The target is a carboxypeptidase-like regulatory domain-containing protein from Streptomyces scopuliridis, possibly just one domain of it. The site is a patch of β-strands and neighbouring loops, which a nanobody engages through its three CDR loops and part of its framework.

Target sequence: MSPAASPAGRSIVSAVHGYVRTSEGEPVSAAVVTPVTSDGRQLDRVESLAGGSYLLSAPATGSYLLAASTEGRDARPQAVVIGEAPLVHDLVLEQMRSDPVKRG

Starting nanobody: QVQLVESGGGLVQAGGSLRLSCAASGSISNFLHLGWYRQAPGKQRELVAAIVGGGRTDYADSVKGRFTLSRDNAKNTVYLQMNSLKPEDTAVYYCNVYLRYLYWGQGTQVTVSS

Co-folded model of the target and the binder:
């Protein structure tokens, strides 16, 4: 019994999938990928699998920043546009440096 | 439009095995992502196993080596073979398929008793 009028909230939403890797190309397991809306709200996060794959659904089409991290590594937030077409987006985590963040 | 119906759950002793099935009402041969999630009481839903487009299979560390995801294209069905089950595997298991939309099944209960 499929309610034809139901899931209007998810009927057009696309997802983002891809892999999380280190800059050396190694897969990152259990990396936390957090979508942030254009007005700064953090949405439900997902974690990558052992081979680095992840799948993130968005509640609506639009612009998002993807923040990704694991212990000792993160990625600069990356802008993505989630539309109706499926999106593949890989994330590369870099080692966080022990020195202060460079400003110049 | 695709409906997914899970089956094969039940009560099993620790160390035992179950095979979950997910039958799709429409073709899923062109999937981009296909996976099994589980949700234990009081916990968030977590991805357990997935096939990414192109056939690569990936697993959560907690089940790797014990669970095997496979599919039967002729039957339009996805399977999750679960071996060496532990009480911590107790959850409702959902299959999902990403085609144009992300579709979910209704879930099947797996209970592992000690």
């Amino acid at each position: 019994m499929s309610p034809a009028a139901s899931p209007a909230g998810r009927s057009i939403v696309s997802a983002v999938h891809g892999y999380v890797r280190t800059s050396e190309g190694e897969p990152v397991s259990a990396a936390v990928v957090t979508p942030v809306t254009s007005d700064g709200r953090q949405l439900d996060r997902v974690e990558s699998l052992a081979g680095g794959s992840y799948l993130l659904s968005a509640p609506a089409t639009g612009s998002y920043l993807l923040a990704a991290s694991t212990e000792g590594r993160d990625a600069r937030p990356q802008a993505v546009v989630i539309g109706e077409a499926p999106l593949v987006h890989d994330l590369v985590l870099e080692q966080m440096r022990s020195d202060p963040v460079k400003r110049g | 439009q695709v409906q997914l119906v899970e089956s094969g759950g039940g009560l099993v002793q620790a160390g035992g095995s179950l095979r979950l099935s997910c039958a799709a009402s429409g073709s899923i041969s062109n999937f981009l992502h296909l996976g099994w999630y589980r949700q234990a009481p009081g916990k968030q839903r977590e991805l357990v196993a997935a096939i990414v487009g192109g056939g690569r299979t990936d697993y959560a560390d907690s089940v790797k080596g014990r669970f095997t995801l496979s599919r039967d294209n002729a039957k339009n069905t996805v399977y999750l073979q679960m071996n060496s089950l532990k009480p911590e595997d107790t959850a409702v298991y959902y299959c999902n398929v990403y085609l144009r939309y992300l579709y979910w099944g209704q879930g099947t209960q797996v209970t592992v008793s000690s």

All structures and changes in binding here come from a computational model, not from measurement. Numbering runs sequentially along each chain rather than following an antibody scheme. Every mutation is in the nanobody, and each step is made from and compared with the current lead, initially the starting design.

What does Asp58Pro/Tyr101Asp, in CDR2 and CDR3, do to binding?

Prediction: It binds far more weakly, with no reliable pose. In the lead, Asp58 hydrogen-bonds to the backbone of the target's Ala50–Ser53 stretch and to the Ser53 side chain, while Tyr101 rests on target Ile12. Proline has no carboxylate to accept those bonds, a likely cost, though the two mutations cannot be separated.

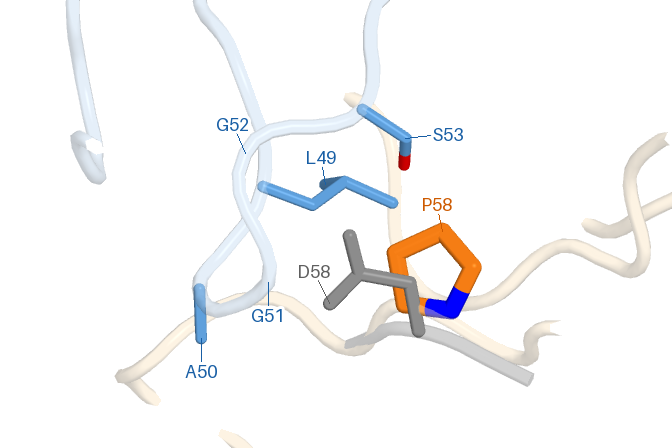
Asp58Pro laid onto the lead's pose beside target Leu49–Ser53, with the old side chain gray, the new one orange and target residues blue. Only one of the repeated predictions is pictured each time, with dashes for its possible hydrogen bonds; the text counts only contacts that most of the models share.

How does the nanobody fare with Ala50Arg/Arg56Met/Asp58Gly in CDR2 and Tyr98Glu in CDR3?

Prediction: Modelled affinity falls steeply, and no dependable complex emerges. Besides removing the Asp58 carboxylate, this step replaces Tyr98, which lies against target Ala15, His17 and Leu55 and hydrogen-bonds to the Ala15 backbone. A charged glutamate probably suits that largely nonpolar surface poorly.

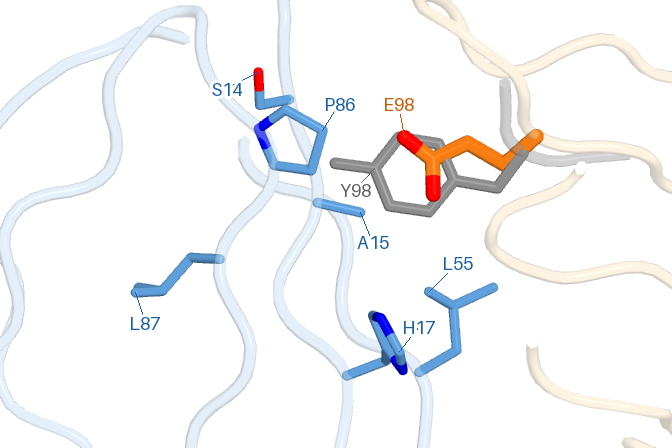
Tyr98Glu laid onto the lead's pose near target Ala15, His17 and Leu55.

What comes of Val52Leu/Tyr103Trp, which enlarges side chains in CDR2 and CDR3?

Prediction: Predicted binding is improved, and this becomes the current lead. Valine touched target Tyr19; the longer leucine also reaches Ser53, plausibly filling the space better. Position 103 makes no lasting contact before or after. Elsewhere, nanobody Tyr37 and Tyr98 gain hydrogen bonds to the backbone of target Leu55 and Leu87 respectively, while Arg100 loses its salt bridge to target Glu84.

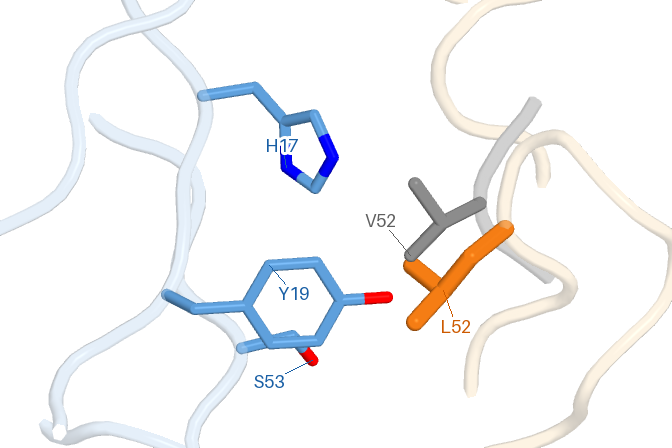
Val52Leu beside target His17, Tyr19 and Ser53.

What happens with Leu32Tyr/His33Asn in CDR1 and Asn96Tyr/Leu99Phe in CDR3?

Prediction: The variant is expected to bind much more weakly and cannot be placed with confidence. Leu32 sat against target Pro86, and His33 against target His17 and Leu55. Asparagine offers less packing surface, and the new aromatic rings may crowd the interface, but no single cause can be identified.

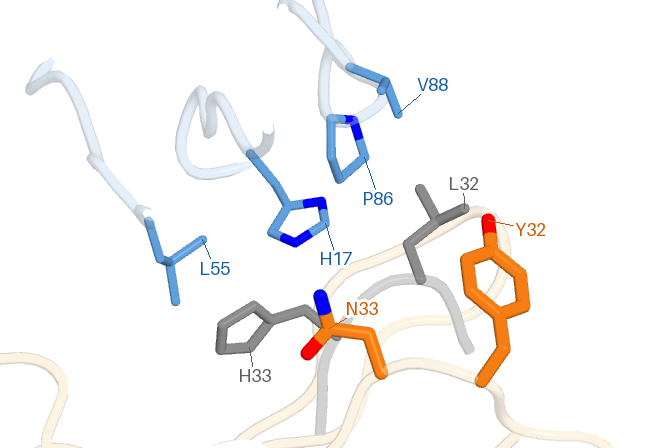
His33Asn and Leu32Tyr near target His17, Leu55 and Pro86.

Does Leu32Ile/Tyr59Arg, in CDR1 and CDR2, make a difference?

Prediction: Computed binding is essentially unchanged, so the lead stays. Ile32 keeps target Pro86 and adds His17, but nanobody His33 loses that same histidine and Tyr37 loses its hydrogen bond. Position 59 bonds to target Ala50 backbone to backbone, which arginine does just as tyrosine did.

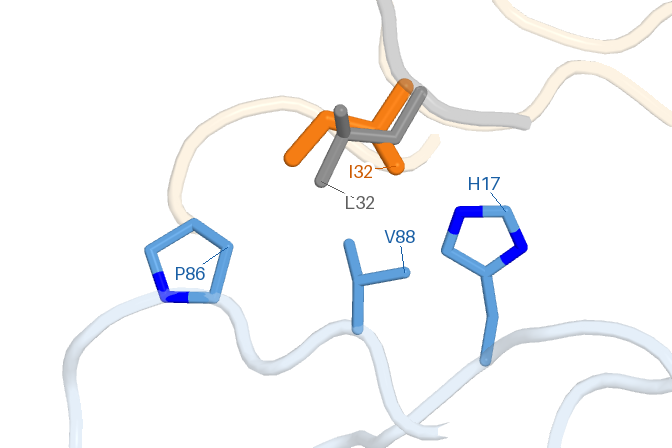
Leu32Ile beside target His17, Pro86 and Val88.

Where does Gly53Glu/Arg100Asn, in CDR2 and CDR3, take the design?

Prediction: Predicted affinity rises, and both mutations are carried forward. The contacts do not explain why. Position 53 has no persistent target partner either way, and Asn100 only grazes target Glu84 and Pro86, where arginine leaned on Pro86.

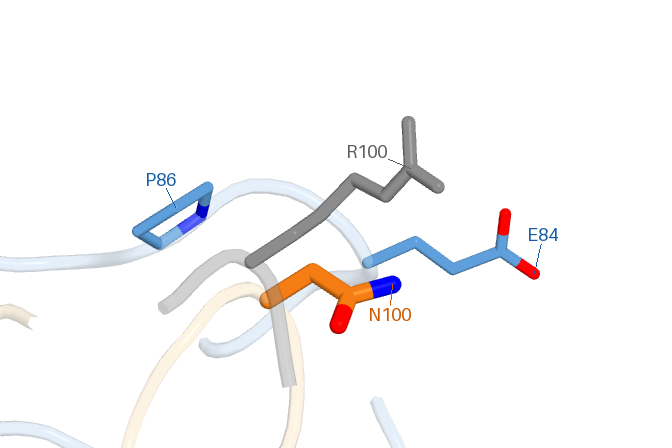
Arg100Asn near target Glu84 and Pro86.

What is the effect of Asp58Tyr/Tyr101Lys, again in CDR2 and CDR3?

Prediction: Predicted binding is sharply reduced, leaving no trustworthy pose. A bulky tyrosine probably cannot nestle against the target's Ala50–Ser53 backbone as the small carboxylate does. Lysine also replaces a ring that lay on target Ile12 and Val13.

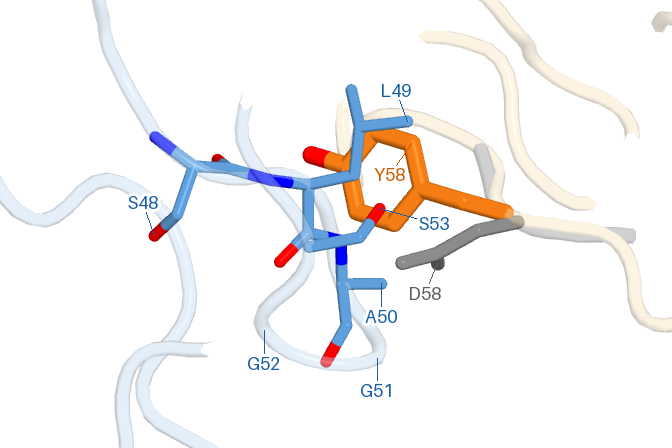
Asp58Tyr laid onto the lead's pose beside target Ser48–Ser53.

What about Leu32Ile/Leu34Ile/Gly55Asp/Tyr101Gly, spread across all three CDRs?

Prediction: This design is predicted to bind more tightly and becomes the current lead. Ile32 again adds target His17 to Pro86, while positions 34 and 55 make no stable contact. Gly101 gives up the tyrosine's packing on target Ile12 and Val13 and merely brushes Arg10 and Ser11.

The pose shifts: nanobody Leu102 forms a backbone hydrogen bond with the main chain of target Ser11, and framework Gln44 meets target Asp44. In exchange, the nanobody loses the His33 contact with target His17 and the bonds from Tyr37 and Tyr98 to target Leu55 and Leu87. A flexible glycine may let CDR3 settle alongside the target's N-terminal segment, though no variant tests it alone.

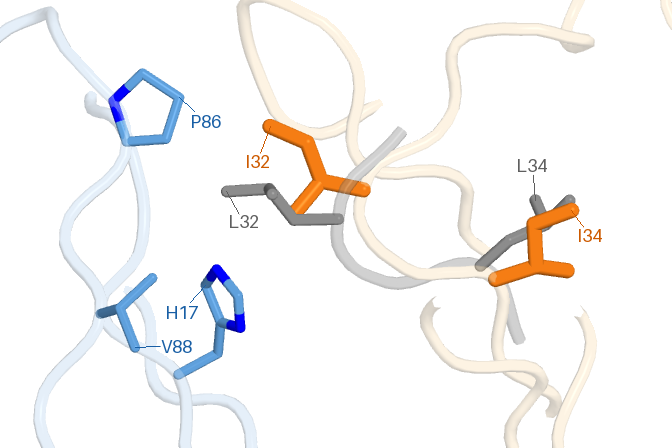
Leu32Ile and Leu34Ile, shown with target His17, Pro86 and Val88.

How does Arg56Lys/Asn100Arg/Leu102Ala/Trp103Tyr, mostly in CDR3, compare?

Prediction: Computed affinity falls, and the lead is kept. The pose moves, and Ala102 touches target Ile12 instead of covering Ala15 and Leu55 and bonding to Ser11. Positions 100 and 103 let go of target Arg10, framework Trp104 loses its backbone bond to target Gly9, and Lys56 lacks the arginine's hydrogen bond to target Tyr19. Much of this suggests a looser pairing between CDR3 and the N-terminal segment.

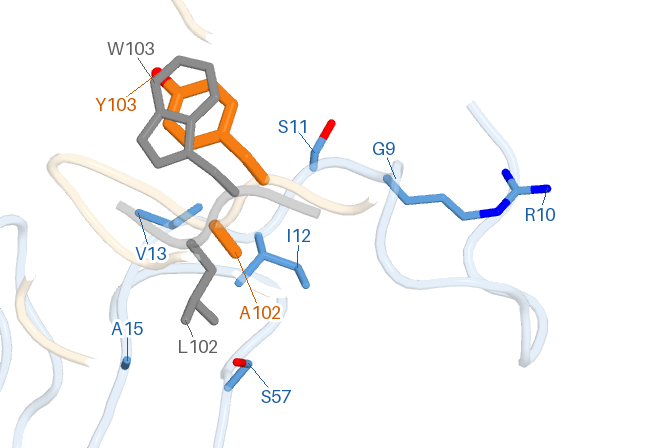
Leu102Ala and Trp103Tyr near target Gly9–Val13 and Ala15.

What follows from Asp58Glu/Tyr98Ser, in CDR2 and CDR3?

Prediction: Much weaker binding is predicted, without a credible pose. Glutamate keeps the charge, but its extra carbon may carry the carboxylate past the target's backbone donors. Serine, meanwhile, is too small to cover target Ser14, Ala15, His17, Leu55 and Pro86 as Tyr98 does. Either could account for the loss.

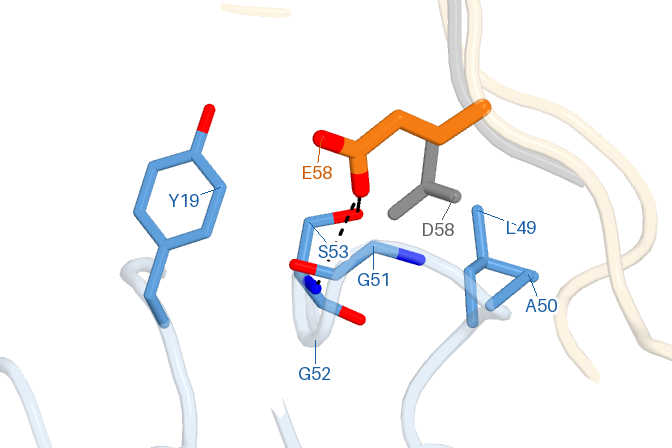
Asp58Glu beside target Tyr19 and Leu49–Ser53.

How does the interface respond to Arg56Lys/Asp58Gly/Tyr59His/Tyr98His, in the same two loops?

Prediction: Predicted affinity drops a long way, and the binding mode is left uncertain. Histidine keeps a ring at 98 but probably cannot reach the target's Ala15 backbone as tyrosine does. Gly58 also has no side chain to hold the Ala50–Ser53 stretch, so histidine is not tested on its own.

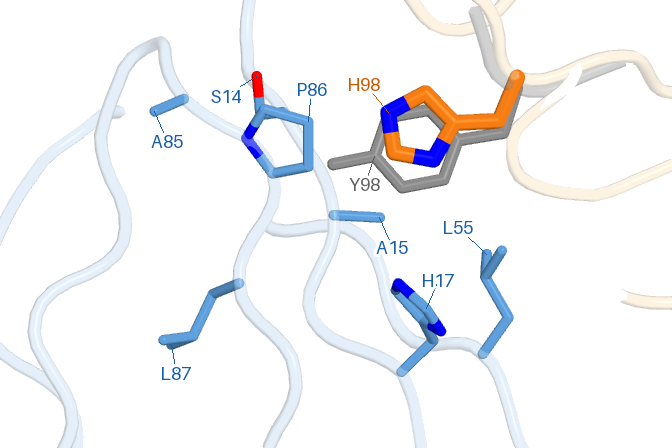
Tyr98His laid onto the lead's pose near target Ala15, His17, Leu55 and Pro86.

What does Arg56His/Leu102Ser do in CDR2 and CDR3?

Prediction: Predicted binding is reduced. His56 loses the hydrogen bond to target Tyr19. Ser102 only skims target Gly9 and Arg10, having lost both the Ser11 bond and the packing on Ala15 and Leu55. As with alanine, a small residue here appears to leave that nonpolar patch poorly covered.

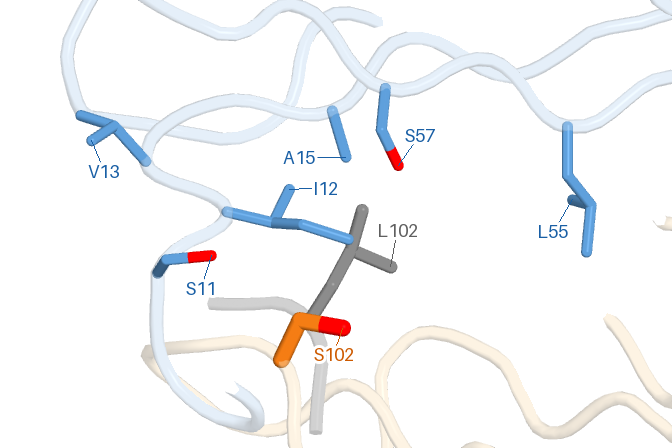
Leu102Ser near target Ser11, Ala15 and Leu55.

And Ala50Leu/Asp58Pro/Asn100Leu/Leu102Ser, divided between CDR2 and CDR3?

Prediction: The nanobody is predicted to bind far more weakly, and no convincing complex forms. Ala50 had scarcely touched target Leu49, and Asn100 had bonded to target Arg10 through backbone. Ser102 was part of a milder loss in the previous step, so suspicion falls again on the missing Asp58 carboxylate.

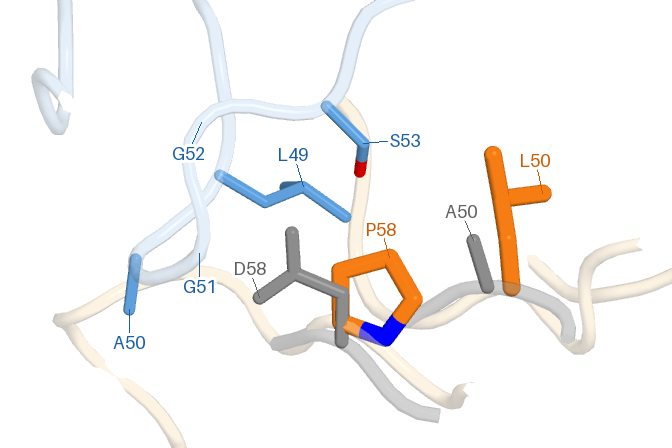
Asp58Pro and Ala50Leu laid onto the lead's pose beside target Leu49–Ser53.

How much does Ile32Lys/Tyr98Phe, in CDR1 and CDR3, matter?

Prediction: Modelled affinity falls greatly. Phe98 retains most of the ring's packing but, lacking a hydroxyl, loses the hydrogen bond to the backbone of target Ala15. Lys32 keeps target Pro86 but loses His17. The hydroxyl looks valuable, although placing a charge at 32 may share the blame.

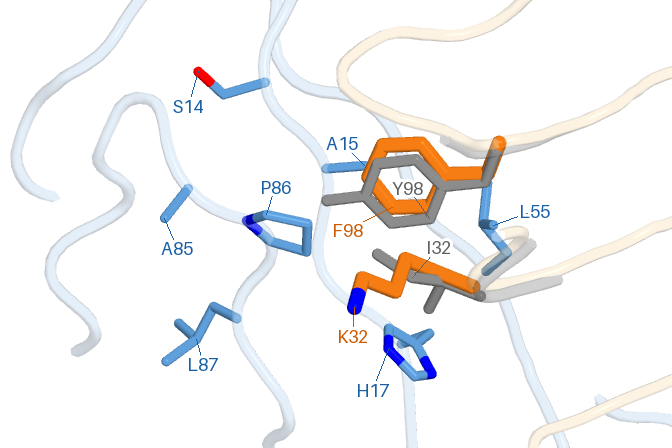
Tyr98Phe and Ile32Lys near target Ala15, His17, Leu55 and Pro86.

What results from Tyr59Trp/Leu99Phe/Gly101Met/Leu102Phe, with larger side chains in CDR2 and CDR3?

Prediction: Predicted binding is greatly reduced, despite added contacts. Met101 lies against target Arg10, and Phe102 extends to target Val13 and Ser57, while positions 59 and 99 behave as before. However, nanobody Tyr98 loses its bond to target Ala15, and Gln44 leaves target Asp44. Extra bulk in CDR3 may nudge the tyrosine out of alignment.

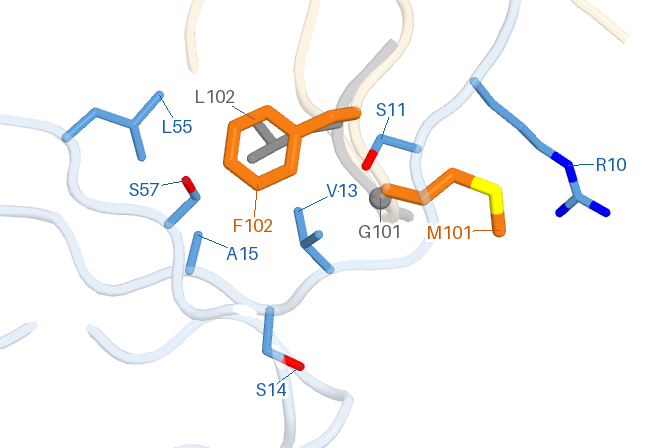
Leu102Phe and Gly101Met near target Arg10, Val13, Ala15, Leu55 and Ser57.

What changes with Arg56Val/Tyr59Leu, both in CDR2?

Prediction: Expected affinity stays about level, and the lead is retained. Leu59 preserves the backbone bond to target Ala50. Val56 abandons target Tyr19, so that hydrogen bond seems dispensable, which points toward the CDR3 mutations as the cause of the losses seen with Arg56Lys/Asn100Arg/Leu102Ala/Trp103Tyr and Arg56His/Leu102Ser.

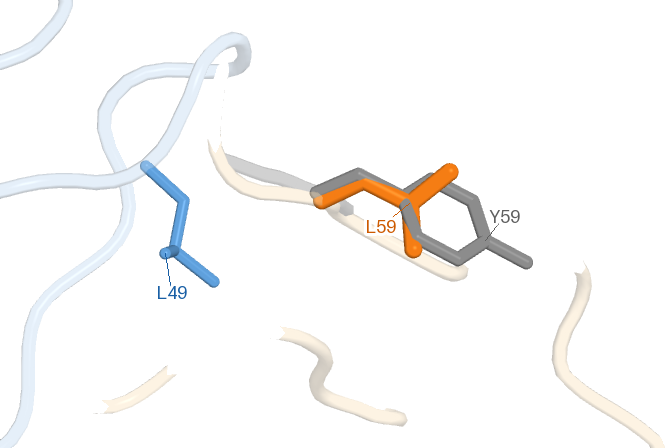
Tyr59Leu beside target Leu49.

How does Tyr98Arg/Leu99Ala, at adjacent CDR3 positions, turn out?

Prediction: Computed binding is much weaker. Arg98 makes only glancing contact with target Ala15, Val16, His17 and Pro86, without the tyrosine's packing or hydrogen bond. Position 99 hardly touches target Pro86 in either form, making the loss of the tyrosine the likelier cause.

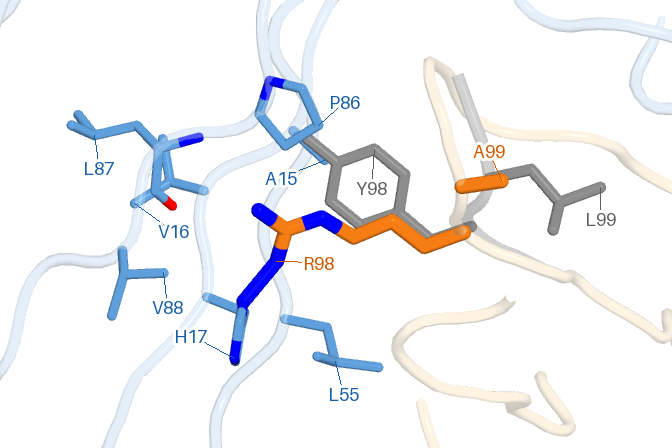
Tyr98Arg and Leu99Ala near target Ala15, Val16, His17 and Pro86.

What does Tyr59Phe/Gly101Ser, in CDR2 and CDR3, bring?

Prediction: Predicted binding is about the same, and the lead stands. Phe59 keeps the backbone bond to target Ala50. Ser101 adds a hydrogen bond to target Arg10 and nanobody Trp103 reaches target Gly9, while Gln44 loses target Asp44. A small polar residue therefore seems to fit at 101.

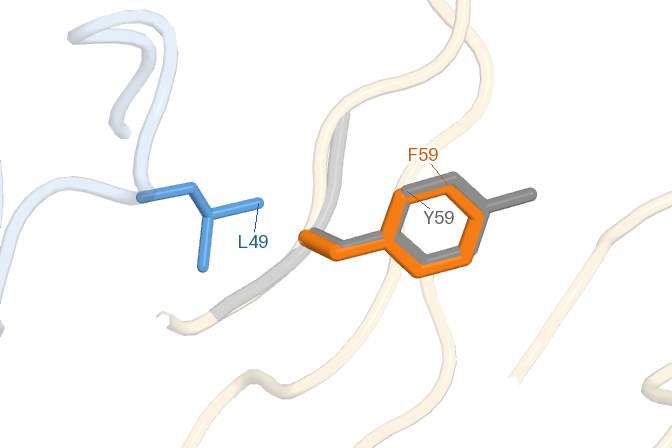
Tyr59Phe beside target Leu49.

The best design overall carries Leu32Ile/Leu34Ile/Val52Leu/Gly53Glu/Gly55Asp/Arg100Asn/Tyr101Gly/Tyr103Trp. It is predicted to bind far more tightly than the starting nanobody, although its modelled interface is only moderately certain.

Final nanobody: QVQLVESGGGLVQAGGSLRLSCAASGSISNFIHIGWYRQAPGKQRELVAAILEGDRTDYADSVKGRFTLSRDNAKNTVYLQMNSLKPEDTAVYYCNVYLNGLWWGQGTQVTVSS

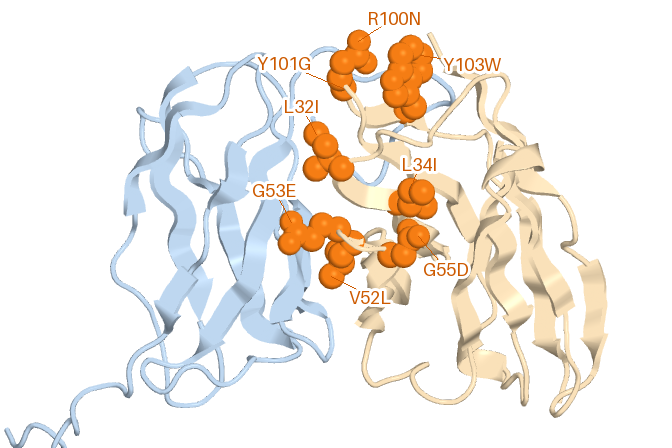
The final complex, with the target pale blue, the nanobody pale orange and side chains that differ from the start as orange spheres.

What, then, does this target want? The predictions favor two anchors on the nanobody: Asp58, a short carboxylate against the target's Ala50–Ser53 backbone, and Tyr98, with its ring on target Ala15, His17 and Leu55 and its hydroxyl available to the Ala15 backbone. Every variant replacing either has much lower predicted affinity, though other mutations always come along.

Around these, the predictions favor medium-sized aliphatic residues: Ile32 on target His17 and Pro86, Leu52 on target Tyr19 and Ser53, and Leu102 on target Ala15 and Leu55. They also favor a CDR3 that pairs with the target's Gly9–Ser11 segment, with glycine or serine at 101 and Trp103 against target Arg10. Position 59 binds through its backbone and accepts varied side chains, and Arg56 appears replaceable. The changes to avoid are altering either anchor, shrinking Leu102, and loading positions 99, 101 and 102 with bulk all at once.